The target is a bacterial DsrE family protein, tRNA 2-thiouridine synthesizing protein D.

Target sequence: MERAVVIINEAPSSMRAWNGFRLSGALIGADTKAEVFLLNDGAFCALKGQTTPDEISGQNTGAKIKELLGLGARIRLCTQCAQTRGITEGMVVEGVEWVSMVDLAKSIRESNKVVSF

Starting antibody Fv, numbered sequentially along VH and VL: VH: DVQLQESGPSLVKPSQTLSLTCSVTGDSSKLSYISWIRKFPGNRLEYMGYVNKDDIAKYNPSLKSRISITRDTSKNQYYLDLNSVTTEDTATYYCANLVEGYWGQGTLVTVSA VL: DIVLTQSPATLSVTPGNSVSLSCRASQSVYSNLHWYQQKSHESPRLLIKYARYRASGIPSRFRGRGRGTRFRLSINSVETEDFGMYFCQQNYSSHITFGGGTKLEIK

Modelled complex:
């Protein structure tokens, strides 16, 4: 099975982050294993308890992460990025992996495609 | 919060298409996709596939040639079509969101001449 | 396909005793293994997510453990309401599969 790394740097409010998650779903639909890495402000995308008002489209990155995890994606959170932002393990969607830059480098080396948002 | 309800025929003849509807009521914002699962006599569960809110669908390879999972955003409904059924398709059919643990009550479909 | 093999197929227990149910995967699913309970005439009920996290409303007597290819569901001090079928499910692959189930019945 082909593997792709999707790097997401932007916060939940960003359409770029949202489309990174949407592309990850489309990759799964195209028989590609998606590994999503959350770096920088992308770490906030993994927070539990996010709610979006109906008036602003309902783009909920926490819910999207749950979907992707449920469908076989790996969602991998940069530990240093999360820690510098005050994010602790209990605040994060269950099933998200806490990883390092070394893990990202290994995934890049072992993947067929890398895209960044 | 969220309720899922399957509806459709309880009896289908061999070679016909089995068509089921999953209706979602309540706070559907928690449901990013809907899956279909069936339980055969003898308690074997089989995942059939899903469709998400971007209309991306993926199917169990063993069913891929005869299954379609779709949705209608205006009605908050999800659909399962299974073509060319045989008696081996007799099962209880569920719609579900496996992430949040929401399941419909299931509907028994018998395929019989 | 990732095959999940559950054992035993049937487990007889007197209420108050503790039991452990096994699920073995044909390849590593890491922690992407979930447990369901299904009582007669009911829909499946999610018990344990990602090998070890109890779903909302699940009593603490249910505990999951494991990683990779070997997983267990423990029920401490079985209650009469616990009898029924138990299934494991993996979502490491988008080709989601279920185990064959373990029937927990009164001894």
């Amino acid at each position: 099975m082909e593997r792709a790394v999707v790097i997401i740097n932007e916060a939940p409010s960003s359409m770029r982050a949202w489309n990174g998650f949407r592309l990850s779903g489309a990759l799964i639909g195209a028989d590609t294993k998606a590994e999503v890495f959350l770096l920088n402000d992308g770490a906030f995308c993994a927070l539990k308890g996010q709610t979006t008002p109906d008036e602003i489209s309902g783009q909920n990155t926490g819910a999207k992460i749950k979907e992707l995890l449920g469908l076989g994606a790996r969602i991998r959170l940069c530990t240093q990025c999360a820690q510098t932002r005050g994010i602790t393990e209990g605040m994060v969607v269950e099933g998200v992996e806490w990883v390092s830059m070394v893990d990202l480098a290994k995934s890049i080396r072992e993947s067929n495609k890398v895209v960044s948002f | 919060d969220v309720q899922l309800q399957e509806s459709g025929p309880s009896l289908v003849k061999p070679s016909q298409t089995l068509s089921l509807t999953c209706s979602v009521t309540g706070d559907s914002s928690k449901l990013s996709y809907i899956s279909w699962i069936r339980k055969f006599p003898g308690n074997r569960l089989e995942y059939m596939g899903y469709v998400n809110k971007d209309d991306i669908a993926k199917y169990n390879p063993s069913l891929k040639s005869r299954i379609s999972i779709t949705r209608d955003t205006s009605k908050n409904q999800y659909y399962l079509d299974l073509n060319s059924v045989t008696t081996e398709d007799t099962a209880t059919y569920y719609c579900a969101n496996l992430v949040e643990g929401y399941w419909g009550q299931g509907t028994l479909v018998t395929v019989s001449a | 396909d990732i095959v999940l093999t559950q054992s035993p197929a049937t487990l007889s227990v007197t209420p108050g005793n503790s039991v452990s149910l096994s699920c073995r995967a044909s390849q590593s699913v890491y922690s992407n293994l979930h447990w369901y309970q299904q009582k007669s005439h009911e829909s499946p009920r999610l018990l344990i997510k990602y090998a070890r996290y109890r779903a909302s409303g699940i009593p603490s007597r249910f505990r999951g453990r494991g990683r990779g290819t070997r997983f267990r569901l423990s029920i401490n001090s079985v209650e009469t309401e616990d009898f029924g079928m138990y299934f494991c499910q993996q979502n490491y692959s988008s080709h989601i599969t279920f185990g064959g189930g373990t029937k927990l019945e009164i001894k």

All structures and binding outcomes here are computed predictions, not measurements.

## Variant 1: VH S32V, VL Y50V and Y92Q

VH S32 hydrogen-bonds to target E67, VL Y50 rests against target E94 and G95, and VL Y92 lies along target K33, bonding to it through the backbone. What do two valines and a glutamine do here?

Prediction: Affinity is expected to decrease. VH V32 touches target A63 and E67 without the hydrogen bond, VL V50 reaches only target G95, and VL Q92 merely grazes the target. Losing the broad aromatic surfaces probably contributes.

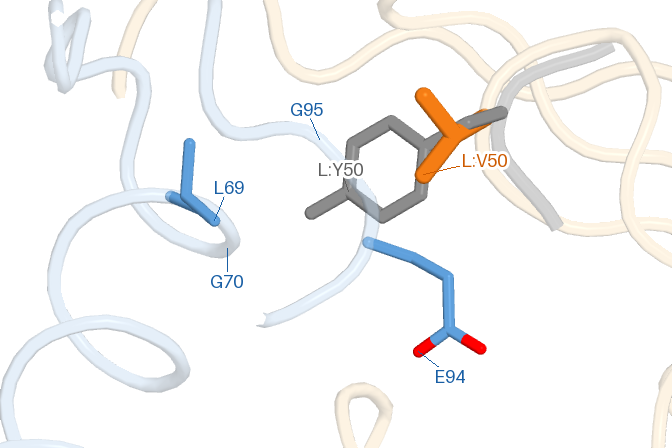
VL Y50V near target E94 and G95, with the old side chain gray, the new one orange and target residues blue. Each close-up shows one of several predicted models, with close polar atoms joined by dashes; a bond that most other predictions lack is treated as absent in the text.

## Variant 2: VH S32A and V99Q, VL Y50D

VH V99 sits against target K66. What if it becomes glutamine, while VH S32 beside target E67 and VL Y50 beside target E94 also change?

Prediction: Predicted affinity decreases. VH Q99 bonds to the backbone of target K66, but VH A32 loses its hydrogen bond and VL D50 has no lasting contact. The salt bridge from VL K49 to target E94 also disappears, suggesting that aspartate suits this acidic patch poorly.

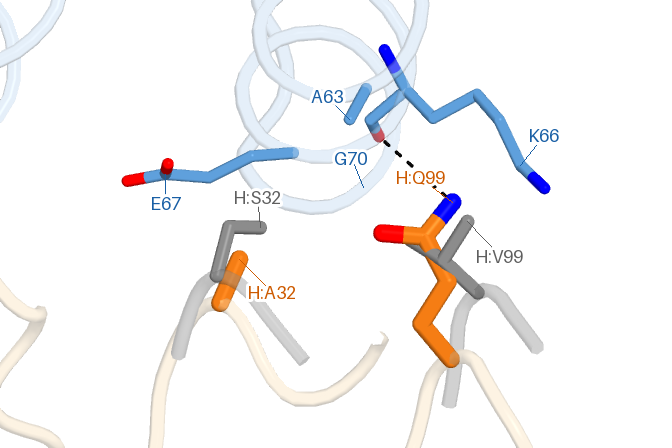
VH V99Q and S32A near target A63, K66 and E67.

## Variant 3: VL Y50H, Y53N and S93N

VL Y50 and Y53 both lean on target E94, while VL S93 brushes target L71 and G72. How do histidine and two asparagines compare?

Prediction: They are expected to reduce affinity. Packing at target E94 survives, and VL N93 reaches target K33. Hydrogen bonds to target E67 and K33 vanish elsewhere, but the contacts single out no culprit.

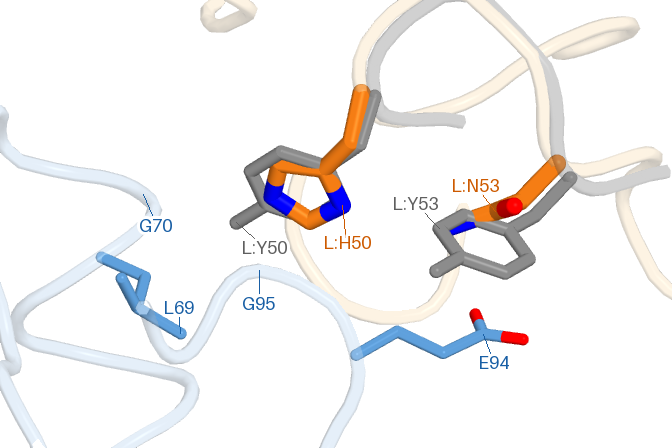
VL Y50H and Y53N near target E94 and G95.

## Variant 4: VH Y33K, VL K49A

VH Y33 covers target E67 and L71, and VL K49 pairs with target E94. What follows from adding one lysine and removing another?

Prediction: Predicted affinity decreases sharply, and the complex cannot be placed reliably. Losing the ring, the salt bridge or both could be responsible.

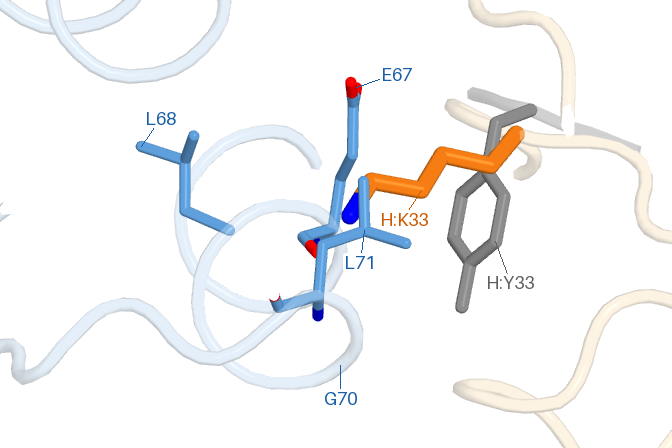
VH Y33K overlaid on the parent's pose, near target E67 and L71.

## Variant 5: VH S32K and Y50I

VH S32 bonds to target E67, and VH Y50 presses against target L71. Do lysine and isoleucine suit these partners?

Prediction: The pair is expected to reduce affinity greatly. No dependable binding geometry emerges, although both matches look chemically sensible. Lysine may be too long here, or isoleucine too short.

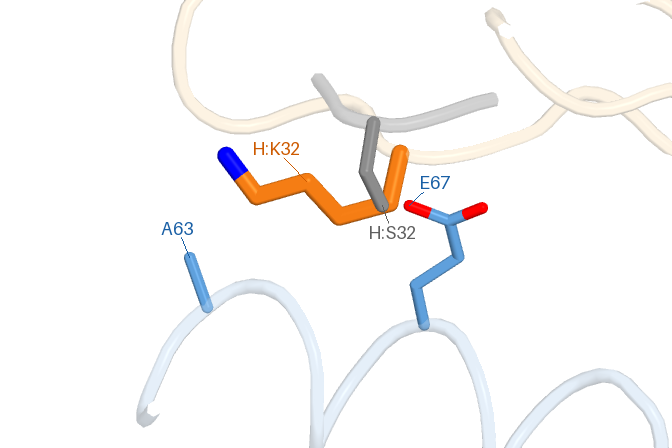
VH S32K near target A63 and E67.

## Variant 6: VH Y50R, VL S94R

VH Y50 contacts target L71, while VL S94 skims target I28, L71 and G72. What happens with arginine at both positions?

Prediction: Modelled affinity decreases steeply, leaving the pose uncertain. The hydrophobic patch around target L71 plausibly offers little to bulky, charged side chains.

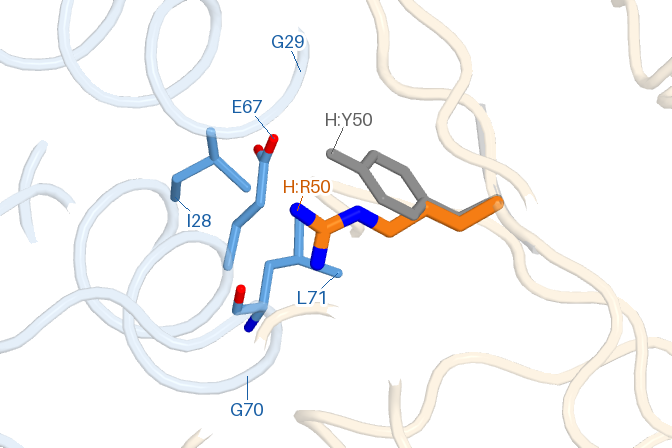
VH Y50R overlaid on the parent's pose, near target I28 and L71.

## Variant 7: VH Y33R and D54G, VL Y50F

VH D54 forms salt bridges with target R22 and K64. What if it changes along with VH Y33, over target E67 and L71, and VL Y50, over target E94 and G95?

Prediction: A large decrease in affinity is expected, with no trustworthy structure. The VH replacements, which remove a ring and an acid, seem likelier causes than the conservative VL one.

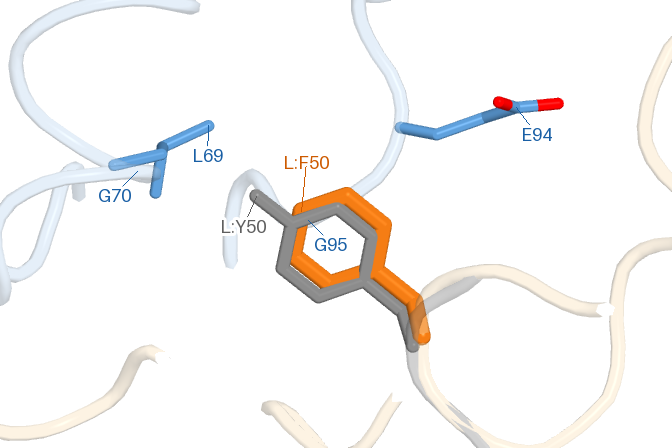
VL Y50F overlaid on the parent's pose, near target E94 and G95.

## Variant 8: VH E100I, VL Y92T and S94G

VH E100 pairs with target K66, VL Y92 lies along target K33, and VL S94 grazes target L71. What comes of trading the acid for isoleucine and shrinking the other two?

Prediction: Predicted affinity is about unchanged, and the starting design remains the parent sequence. The salt bridge goes and contact with target K33 fades. New hydrogen bonds to the target backbone, from VL G94 to L71 and VH Y33 to G70, may compensate.

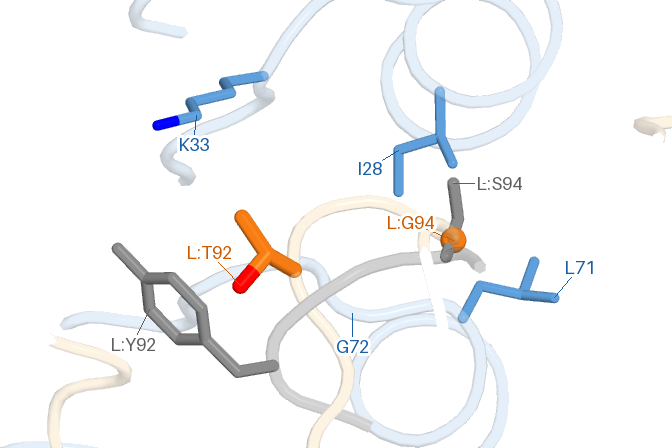
VL S94G and Y92T near target K33, L71 and G72.

## Variant 9: VH G101N, VL N32K

VH G101 has no persistent target contact, and VL N32 only brushes target L69. Do longer side chains matter here?

Prediction: Predicted affinity increases, and both replacements enter the parent sequence. VL K32 hydrogen-bonds to the backbone of target A73, while VH N101 still makes no stable contact. Lysine's reach is the likelier explanation, though neither replacement is tested alone.

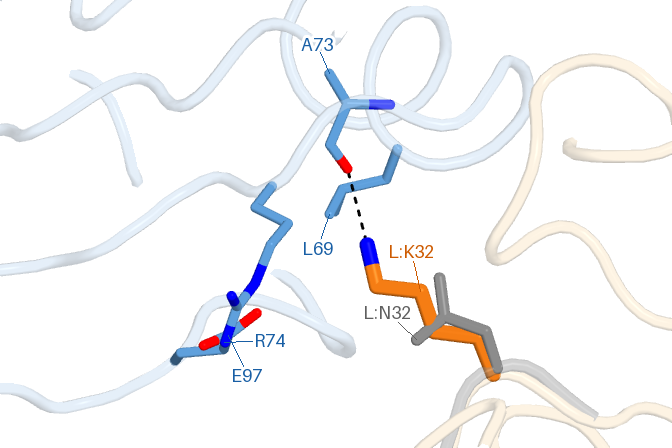
VL N32K near target L69, A73, R74 and E97.

## Variant 10: VH V99A, VL N91S

VH V99 touches target K66, while VL N91 bonds to the backbone of target L69 and rests on G70. What does trimming both do?

Prediction: It is expected to enhance affinity, and both replacements carry forward. VH A99 still meets target K66, and VL S91 stays on target G70 while forming a backbone-to-backbone hydrogen bond with G72. Smaller residues may let the loops settle around the end of this target helix.

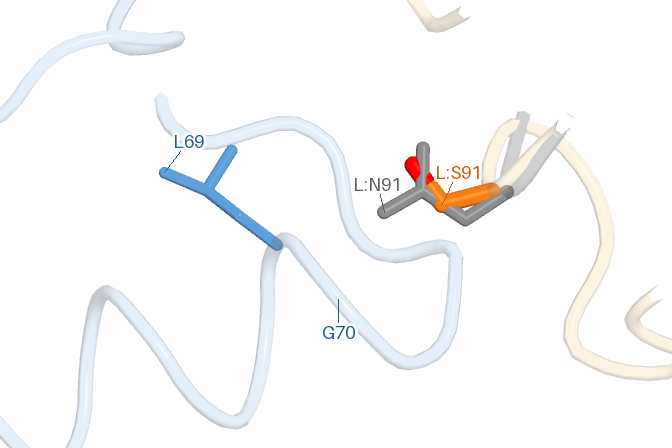
VL N91S near target L69 and G70.

## Variant 11: VH D54V, VL Y53R

VH D54 pairs with target R22, and VL Y53 leans on target E94. How does removing an acid and adding a base play out?

Prediction: Predicted affinity decreases greatly. VL R53 gains a salt bridge to target E94, as does VL K32 to target E97, but VH V54 disengages and VL S91 loses its hold. The acid facing target R22 may matter more than the added charge pairs.

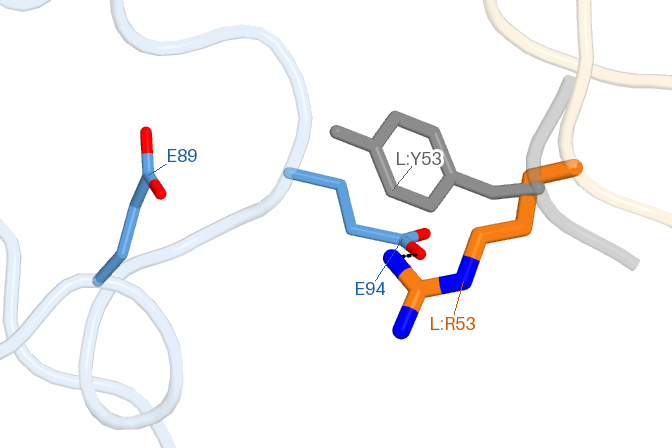
VL Y53R near target E89 and E94.

## Variant 12: VH I56Q and E100I

VH I56 sits on target A26, and VH E100 pairs with target K66. What if the first turns polar and the second hydrophobic?

Prediction: The combination is expected to reduce affinity. VH Q56 bonds to the backbone of target R22 and touches G25 and A26, but VH I100 scarcely reaches target K66. The lost salt bridge may count here because variant 8's compensating bonds are absent.

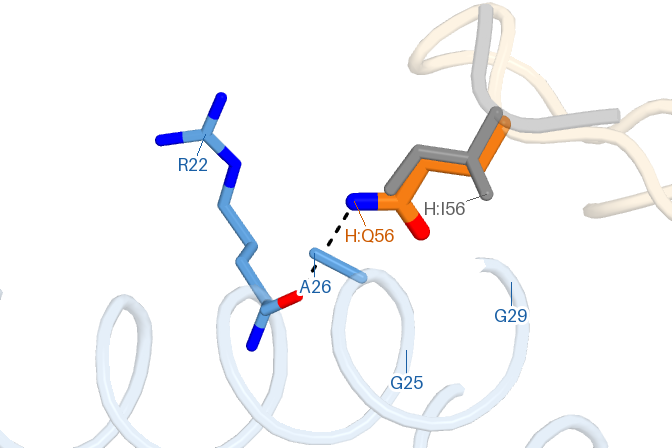
VH I56Q near target R22, G25 and A26.

## Variant 13: VH D54E and I56T

VH D54 and I56 face target R22 and A26 along one helix. What do a longer acid and a threonine change?

Prediction: Computed affinity holds roughly level, so the parent sequence stays. VH E54 still touches target R22 but pairs with K64, close to the like-charged E67. VH T56 makes only glancing contact. Keeping an acid beside the basic patch may explain the tolerance.

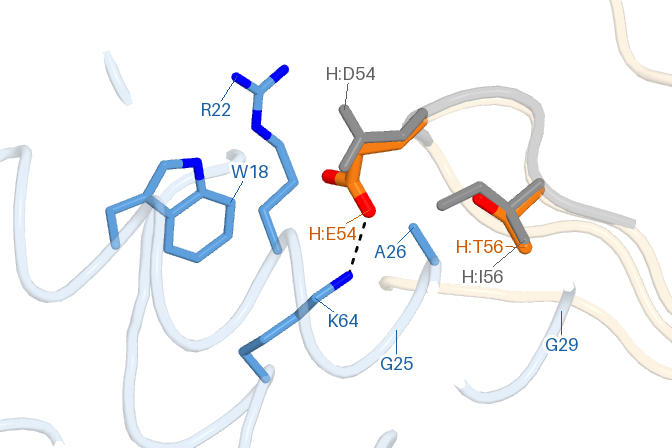
VH D54E and I56T near target R22, A26 and K64.

## Variant 14: VH S29G and Y33R, VL K32S

VH S29 grazes target S57, VH Y33 covers target E67 and L71, and VL K32 now sits loosely near target A73 and E97. How do glycine, arginine and serine fare?

Prediction: Expected affinity decreases sharply, and the binding geometry is unresolved. Every variant that makes VH Y33 basic shares this result, which implicates the lost ring, although other replacements always accompany it.

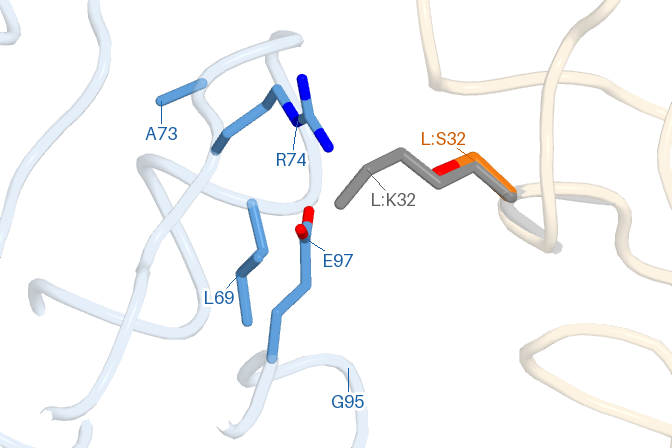
VL K32S overlaid on the parent's pose, near target A73, R74 and E97.

## Variant 15: VH S29K and S32G, VL Y92W

VH S29 skims target S57, VH S32 bonds to target E67, and VL Y92 lies along target K33. What about lysine, glycine and a larger ring?

Prediction: Together they are expected to enhance affinity, and all three join the parent sequence. VH K29 forms a salt bridge with target D54 and rests on S57. VL W92 keeps the backbone bond to target K33 and spreads across K33 and R74. These gains probably outweigh the hydrogen bond that VH G32 gives up.

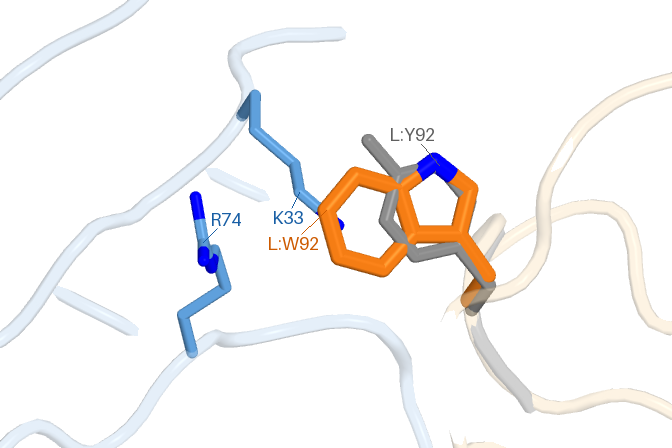
VL Y92W near target K33 and R74.

## Variant 16: VH N52D and D54R

VH N52 lightly touches target K64 and E67, and VH D54 pairs with target R22. What does rearranging this loop's charges do?

Prediction: Predicted affinity decreases steeply, with no reliable pose. Repulsion is a plausible cause, since VH R54 would face target R22 and VH D52 would approach target E67.

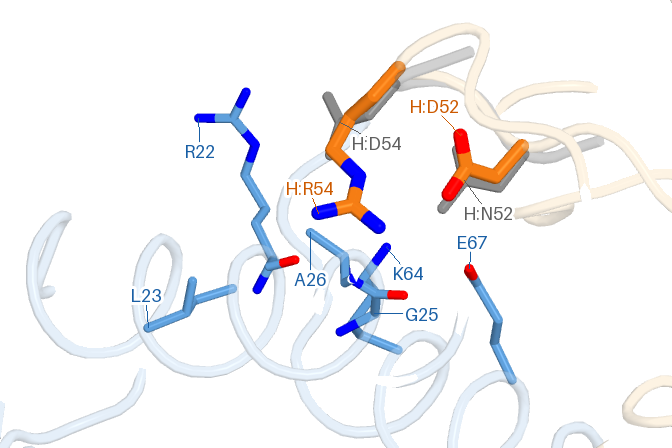
VH D54R and N52D overlaid on the parent's pose, near target R22, K64 and E67.

## What the predictions favor

Variant 15 is the best design overall, with predicted affinity far above the start and a confidently modelled interface. It carries VH S29K, S32G, V99A and G101N, plus VL N32K, N91S and Y92W.

Final sequence: VH: DVQLQESGPSLVKPSQTLSLTCSVTGDSKKLGYISWIRKFPGNRLEYMGYVNKDDIAKYNPSLKSRISITRDTSKNQYYLDLNSVTTEDTATYYCANLAENYWGQGTLVTVSA VL: DIVLTQSPATLSVTPGNSVSLSCRASQSVYSKLHWYQQKSHESPRLLIKYARYRASGIPSRFRGRGRGTRFRLSINSVETEDFGMYFCQQSWSSHITFGGGTKLEIK

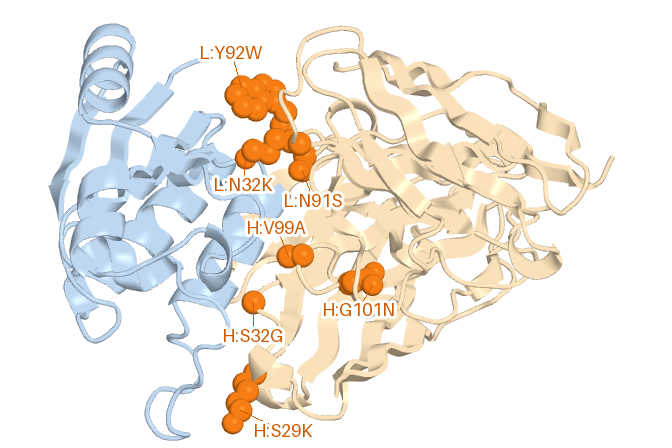
The final complex, with the target pale blue, the binder pale orange and side chains that differ from the start as orange spheres.

Because replacements always come in groups, each position's preference is an inference. The predictions favor aromatic rings: VH Y33 and Y50 on target L71, VL Y50 and Y53 on target E94, and VL W92 across target K33 and R74.

Around these, they favor complementary charges. Acids at VH 54 and 100 face target R22 and K66, while lysines at VH 29, VH 58 and VL 49 face target D54, D31 and E94. Small residues suit VH 32, VH 99 and VL 91, and a lysine at VL 32 reaches the target backbone at A73.

They disfavor basic residues in place of the VH tyrosines, smaller side chains at VL 50, and removing or reversing the negative charge at VH 54.